Q: What is the target, and where does the binder sit?

A: It is a helix-turn-helix type 11 domain-containing protein from Bacillota, possibly just one domain of it. The binder, a nanobody, sits against helical stretches and nearby loops in the first part of the chain. All structures and outcomes here are computed, not measured, so real binding may differ.

Q: Here are the sequences, each numbered sequentially rather than by an antibody scheme.

Target: MEDKQLAEYLRQYHLGEGSAATSRELERTFSVRGKELRDAVNRLRRRGIPIASSSNGYFYTAAEQEVRATIAHMTHRISGIAAAIRGLNQSLEKFDTAQLRIPGGDSP

Starting nanobody: QVQLVESGGGLVQAGGSLRLSCAASESISSFYSMGWFRQAPGPEREFVATIDLSRDITYYRNSVKGRFTISRDNAKNTVYLQMNNMKPEDTAVYYCAALRGRSPPLAEYFDYWGQGTQVTVSS

This is the structural model for those sequences.
């Protein structure tokens, strides 16, 4: 699968949110697996090709607002991951008090 | 040798209707996809409507959704494009095309093409 052909197919067949293609349909159309499809979309986005996502799959954007919505959605997911990482860092405190105090031993 | 013959083109007033037919020289069930492309003055043929003949799934260019309908008649080896509420922007030469193998249904992959039929929409 060539990345440019995925982009051109989406531009012609799946323009705008109401016309999204499911991941399964794209996998069938290009004879690829889900990972290969996701990697191609990521490469295209990194090159500035305006491919959006919705709950119904991928589409080529028809309007600026669709690009902005995709950016906002992706930014929100990044913020969620960052919050989870902060929580995991806090949980490490549960292990700081597990050290045994040994008379005459070095401090932790 | 596969031949595709379009018919039904012509002149229509804006808001009017035309029906295009594409007769194939062999069973259309032998194709993966068939469809319609159009070329206005300019360099590119553009996708209008295609049908995945194995799943009977239809696809439309956004600007024609709700106005155009692609259909088939296997007994007549024919694919149709019903064009309603036509607009001057629909003026073009319309080409029937067929794709034998499983490929993305982009113009560059279609194996067989008709000669085209002129459709003109007057305001």

Which residues meet?

A: The target offers aromatic Tyr9, Tyr13 and Phe30 among polar and charged residues, including Gln5, Glu8, Glu25 and Arg28. The nanobody faces them with its CDR2 and CDR3 loops and some framework. Each step makes a swap in the running best, initially the starting nanobody, and is compared with it.

Q: What does Tyr59Arg do in the nanobody's CDR2?

A: It is predicted to be strongly deleterious. Tyr59 lies against the target's Tyr13 and His14 and hydrogen-bonds to its Glu25. With arginine, no reliable bound arrangement emerges. Arginine could in principle pair with Glu25, but probably cannot replace the ring's packing.

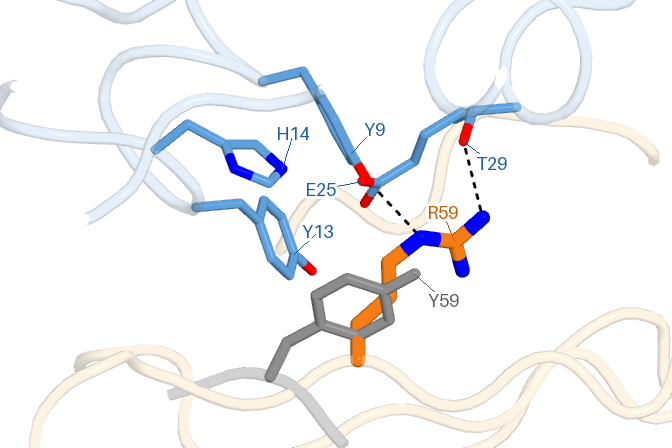
Tyr59Arg near target Tyr13, His14 and Glu25, with the old side chain gray, the new one orange and target residues blue. Only one of the repeated predictions is pictured each time, with dashes for its possible hydrogen bonds; the text follows the consensus of the predictions, so the two can differ.

Q: And Leu106His, in CDR3?

A: Predicted affinity is much lower. Leu106 nestles against the target's Gln5, Glu8 and Tyr9, whereas the histidine variant cannot be placed with confidence. A flat, polar ring may fit poorly where a branched, nonpolar side chain covers the helix.

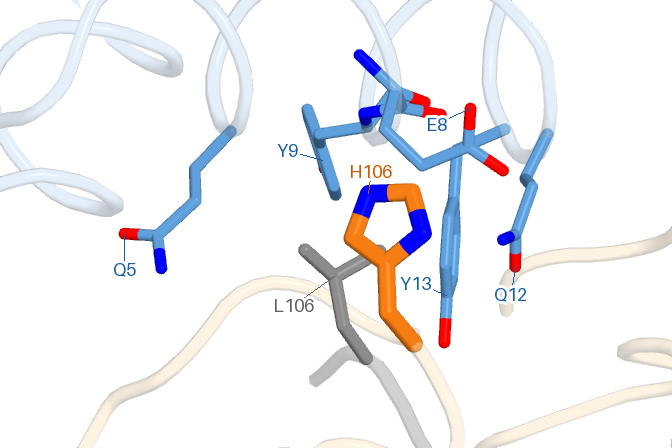
Leu106His overlaid on the earlier pose, near target Gln5, Glu8 and Tyr9.

Q: How does Ser103Gly in the same loop fare?

A: This swap is predicted to be highly deleterious. Ser103 only grazes the target's Thr29, yet with glycine the binding mode becomes uncertain. So small a contact does not explain the loss; glycine may make the loop too flexible.

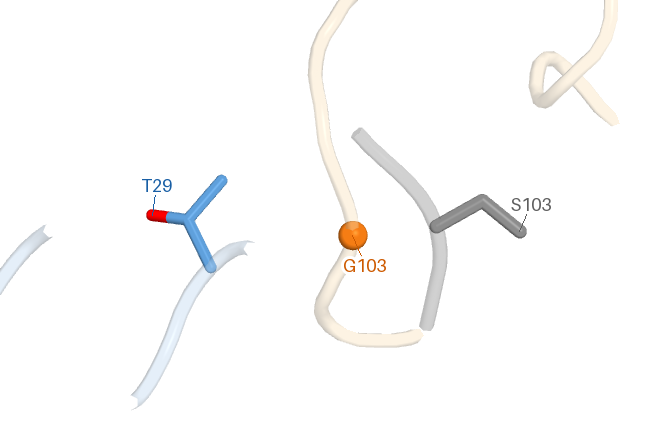
Ser103Gly beside target Thr29.

Q: What about Pro105Glu, also in CDR3?

A: Predicted affinity falls sharply. Pro105 rests on the target's Tyr9 and Tyr13, and its backbone hydrogen-bonds to Tyr13. Glutamate yields no trustworthy complex, plausibly because it frees the backbone and brings a charge against aromatic rings.

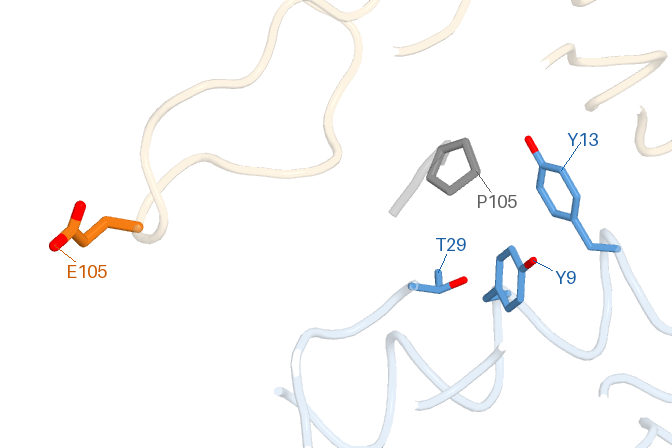
Pro105Glu overlaid on the earlier pose, near target Tyr9 and Tyr13.

Q: What happens with Arg55Gly in CDR2?

A: It is predicted to be very deleterious. Arg55 forms a salt bridge with the target's Glu25, though it also lies near the like-charged Arg28. The glycine variant has no dependable placement, suggesting that the salt bridge is worth more than any repulsion costs.

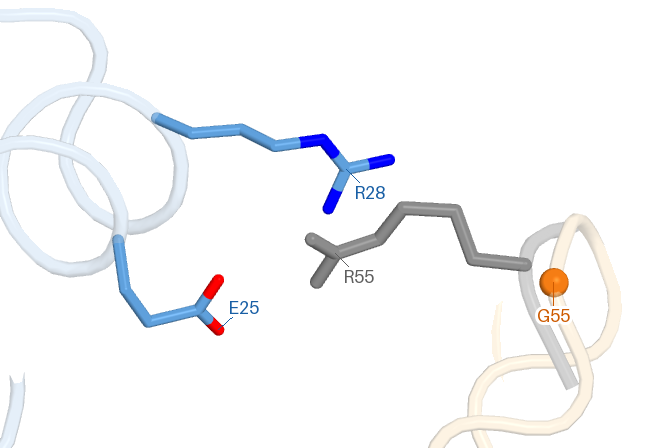
Arg55Gly overlaid on the earlier pose, near target Glu25 and Arg28.

Q: And Thr50Ala, in that loop too?

A: Predicted affinity is far lower. Thr50 both packs against and hydrogen-bonds to the target's Tyr13. Alanine is smaller and has no hydroxyl, so it probably does neither job well, and the complex is no longer confidently modelled.

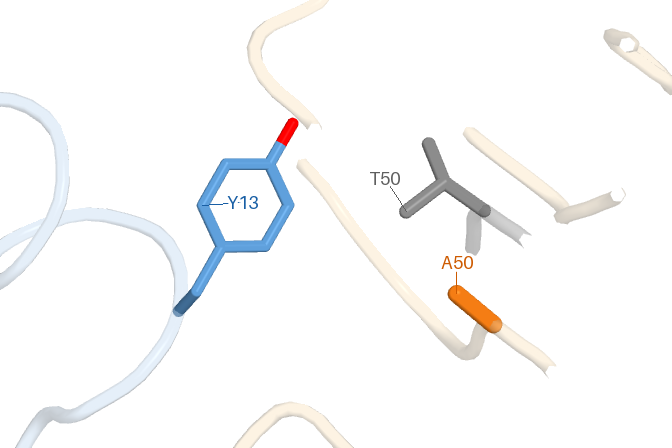
Thr50Ala beside target Tyr13.

Q: What does Tyr59Trp give?

A: A large drop in predicted affinity, with no convincing bound structure. Tryptophan remains aromatic, but it is bulkier and lacks the hydroxyl that tyrosine can offer the target's Glu25. A ring alone does not appear to be enough.

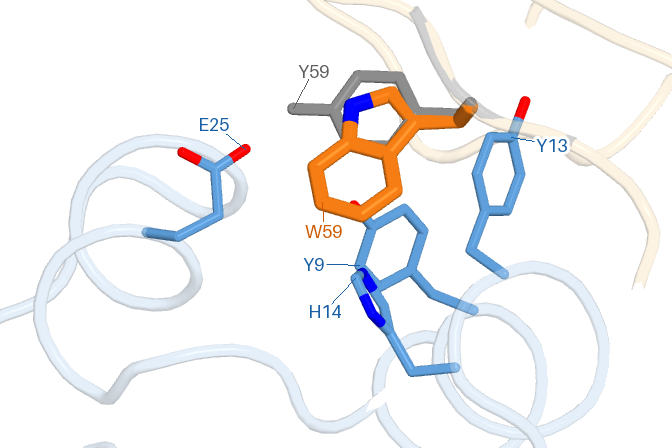
Tyr59Trp overlaid on the earlier pose, near target Tyr13, His14 and Glu25.

Q: How about Pro105Leu?

A: It is predicted to be severely deleterious. Leucine could offer nonpolar surface to the target's Tyr9 and Tyr13, yet its variant finds no reliable fit. Taken with glutamate, this points to proline's compact shape and constrained backbone as the likely requirement.

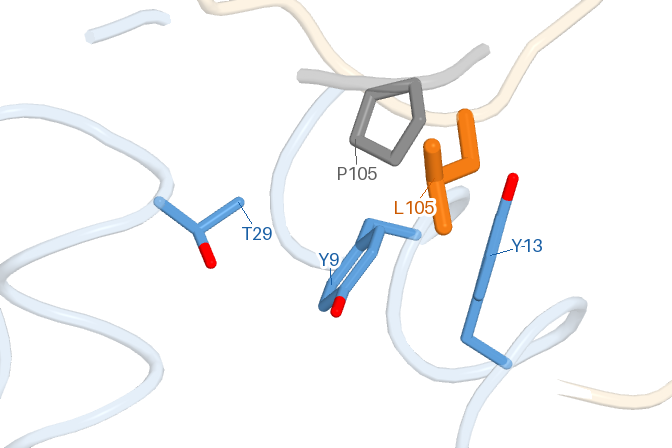
Pro105Leu overlaid on the earlier pose, near target Tyr9 and Tyr13.

Q: And Tyr59Ser?

A: Predicted affinity is again much lower, and the placement is uncertain. Serine keeps a hydroxyl but is probably too short to reach the target's Glu25 or cover Tyr13. Together, the swaps here suggest that tyrosine supplies ring, reach and hydroxyl at once.

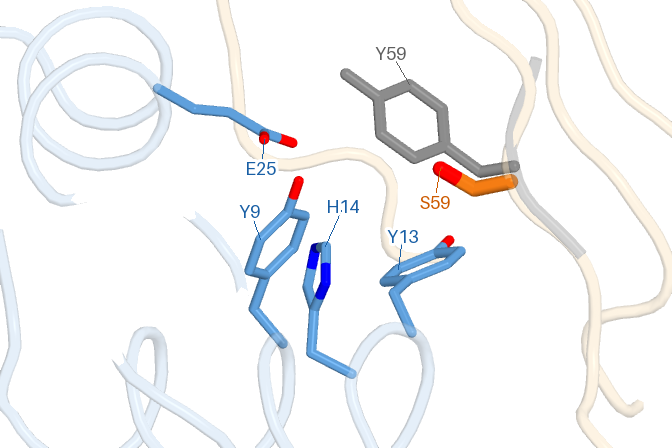
Tyr59Ser near target Tyr13, His14 and Glu25.

Q: What comes of Glu108Lys in CDR3?

A: It is predicted to be beneficial, and joins the running best. Glu108 hydrogen-bonds to the target's Gln5, while lysine only brushes that residue, so direct contacts do not explain the gain. A positive charge may be more welcome than a negative one near the target's Glu8.

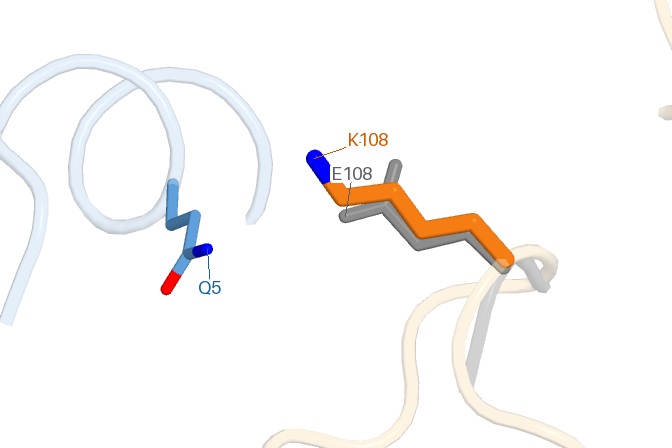
Glu108Lys beside target Gln5.

Q: With Lys108 in place, what does Asp52Arg do in CDR2?

A: Predicted affinity drops steeply. Asp52 makes only glancing contact with the target's Arg28, and the arginine variant has no credible bound arrangement. The swap likely crowds another positive charge into a region already holding Arg28 and the nanobody's Arg55.

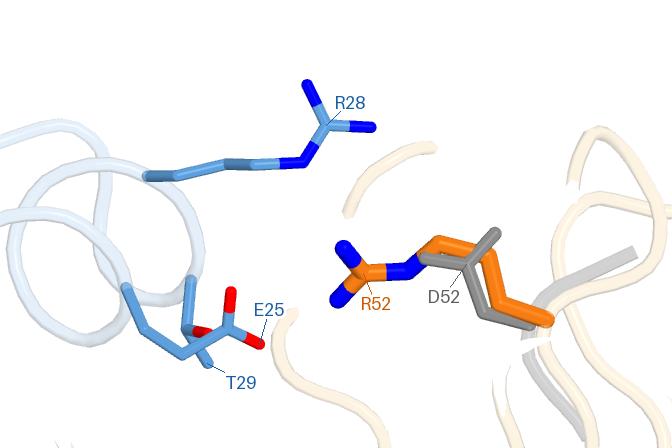
Asp52Arg overlaid on the earlier pose, near target Glu25, Arg28 and Thr29.

Q: And Pro104Gly, in CDR3?

A: It is predicted to be strongly deleterious. Pro104 sits against the target's Phe30, and with glycine the complex cannot be modelled reliably. Removing the ring presumably costs both nonpolar contact and loop stiffness.

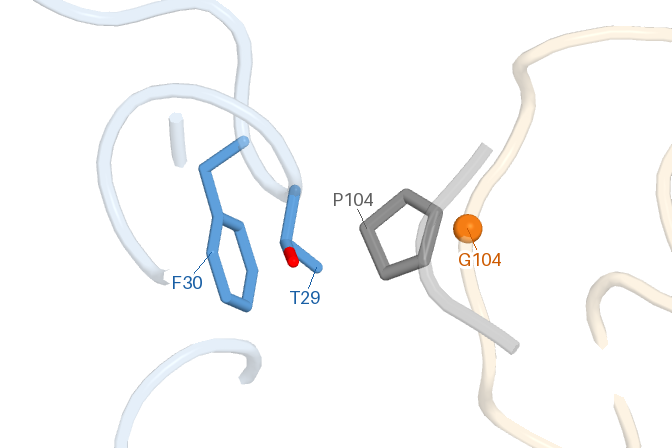
Pro104Gly overlaid on the earlier pose, near target Thr29 and Phe30.

Q: How does Tyr109Trp, further along CDR3, turn out?

A: Predicted affinity is far lower. Tyr109 leans on the target's Gln5 and hydrogen-bonds to it. Tryptophan leaves the binding mode unresolved, perhaps because its larger ring cannot fit while presenting a polar group to Gln5.

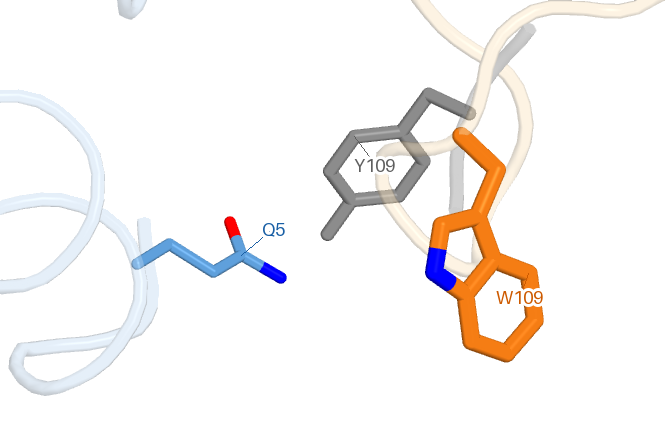
Tyr109Trp overlaid on the earlier pose, near target Gln5.

Q: What about Tyr109Asn?

A: This swap is predicted to be beneficial, so the running best now carries Lys108 and Asn109. Asparagine gives up tyrosine's packing against the target's Gln5 but retains a hydrogen bond to it. Amides can both donate and accept such bonds, and the position seems to need that pairing more than bulk.

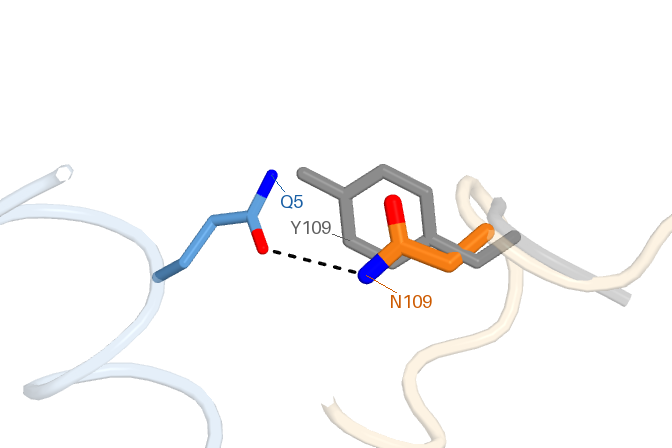
Tyr109Asn beside target Gln5.

Q: From there, what does Asn109Ile do?

A: Predicted affinity is lower, so asparagine stays. Isoleucine's nonpolar side chain cannot hydrogen-bond and scarcely reaches the target's Gln5. That supports the inference that the polar contact is what counts here.

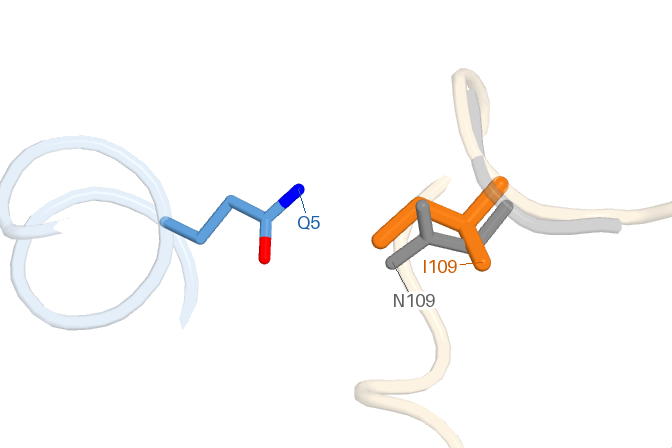
Asn109Ile beside target Gln5.

Q: Back in CDR2, what about Thr50His?

A: It is predicted to be highly deleterious. Histidine still packs against the target's Tyr13 but loses threonine's hydrogen bond to it. Elsewhere, the nanobody's Arg102 gains a hydrogen bond to the backbone of the target's Arg28, apparently without compensating. As with alanine, a small, well-placed hydroxyl seems to be what is missing.

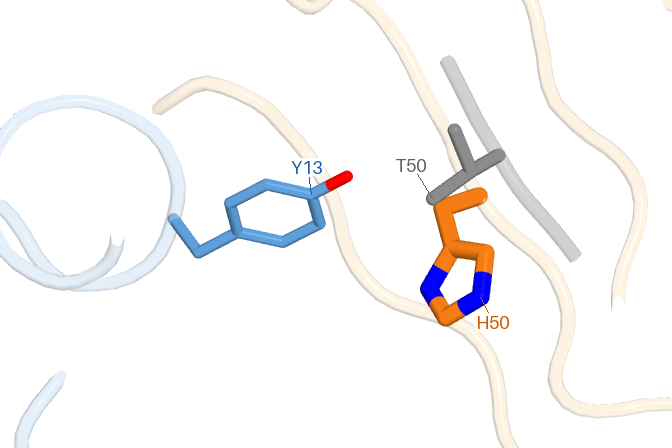
Thr50His beside target Tyr13.

Q: And Ser103Lys in CDR3?

A: Predicted affinity is higher, and the swap is kept. Lysine, like serine, only skims the target's Thr29, and the nanobody's Tyr32 loses a hydrogen bond to the target's Arg28. These contacts do not account for the improvement. Given the glycine result, having a side chain here may help the loop hold its shape, though why lysine outdoes serine is unclear.

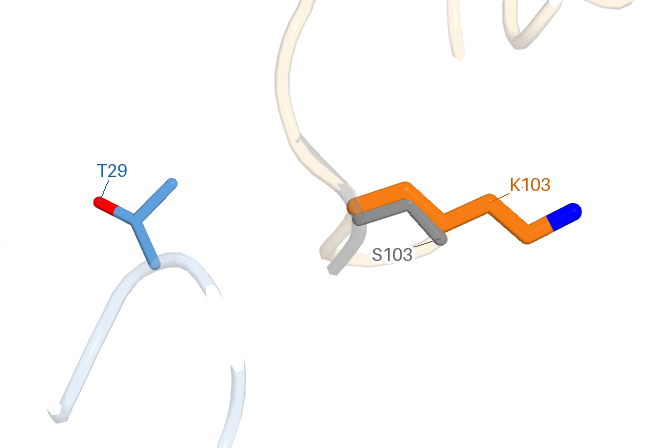
Ser103Lys beside target Thr29.

Q: Which design is best overall?

A: The one combining Glu108Lys, Tyr109Asn and Ser103Lys, all in CDR3. Its predicted affinity is much higher than the starting nanobody's, and its interface is modelled with confidence.

Final nanobody: QVQLVESGGGLVQAGGSLRLSCAASESISSFYSMGWFRQAPGPEREFVATIDLSRDITYYRNSVKGRFTISRDNAKNTVYLQMNNMKPEDTAVYYCAALRGRKPPLAKNFDYWGQGTQVTVSS

In this complex, Lys108 packs against the target's Gln5 and forms a salt bridge with its Glu8, a pairing not evident when that swap first enters. The nanobody's Asp52 also forms a salt bridge with the target's Arg28.

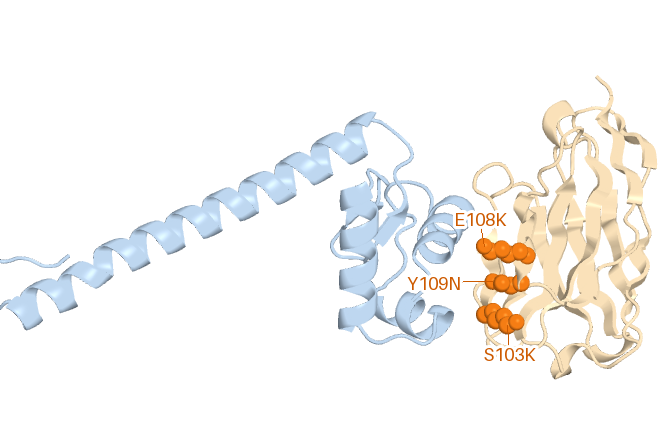
The whole final complex, with the target pale blue, the nanobody pale orange and side chains that differ from the start as orange spheres.

Q: So what does this target want from a binder?

A: The predictions favor a close fit around its aromatic residues. The target's Tyr13 is central, met by the nanobody's small, hydrogen-bonding Thr50, the ring of Tyr59 and the rigid Pro105. The nanobody's Pro104 covers the target's Phe30, and its nonpolar Leu106 lies on the helix beside Tyr9. Framework residues Phe47 and Asn62 also make contact, but are untested.

Around that core, the predictions favor complementary polar groups: the nanobody's Arg55 and Tyr59 for the target's Glu25, Asp52 for Arg28, Lys108 for Glu8, and the compact amide of Asn109 for Gln5. Lysine is also preferred at nanobody position 103, for uncertain reasons.

On the nanobody, they argue against glycine at 55, 103 or 104, tryptophan at 59 or 109, arginine at 52 and histidine at 106. They also disfavor replacing Pro105 or Tyr59, and giving up the hydrogen bonds at 50 and 109.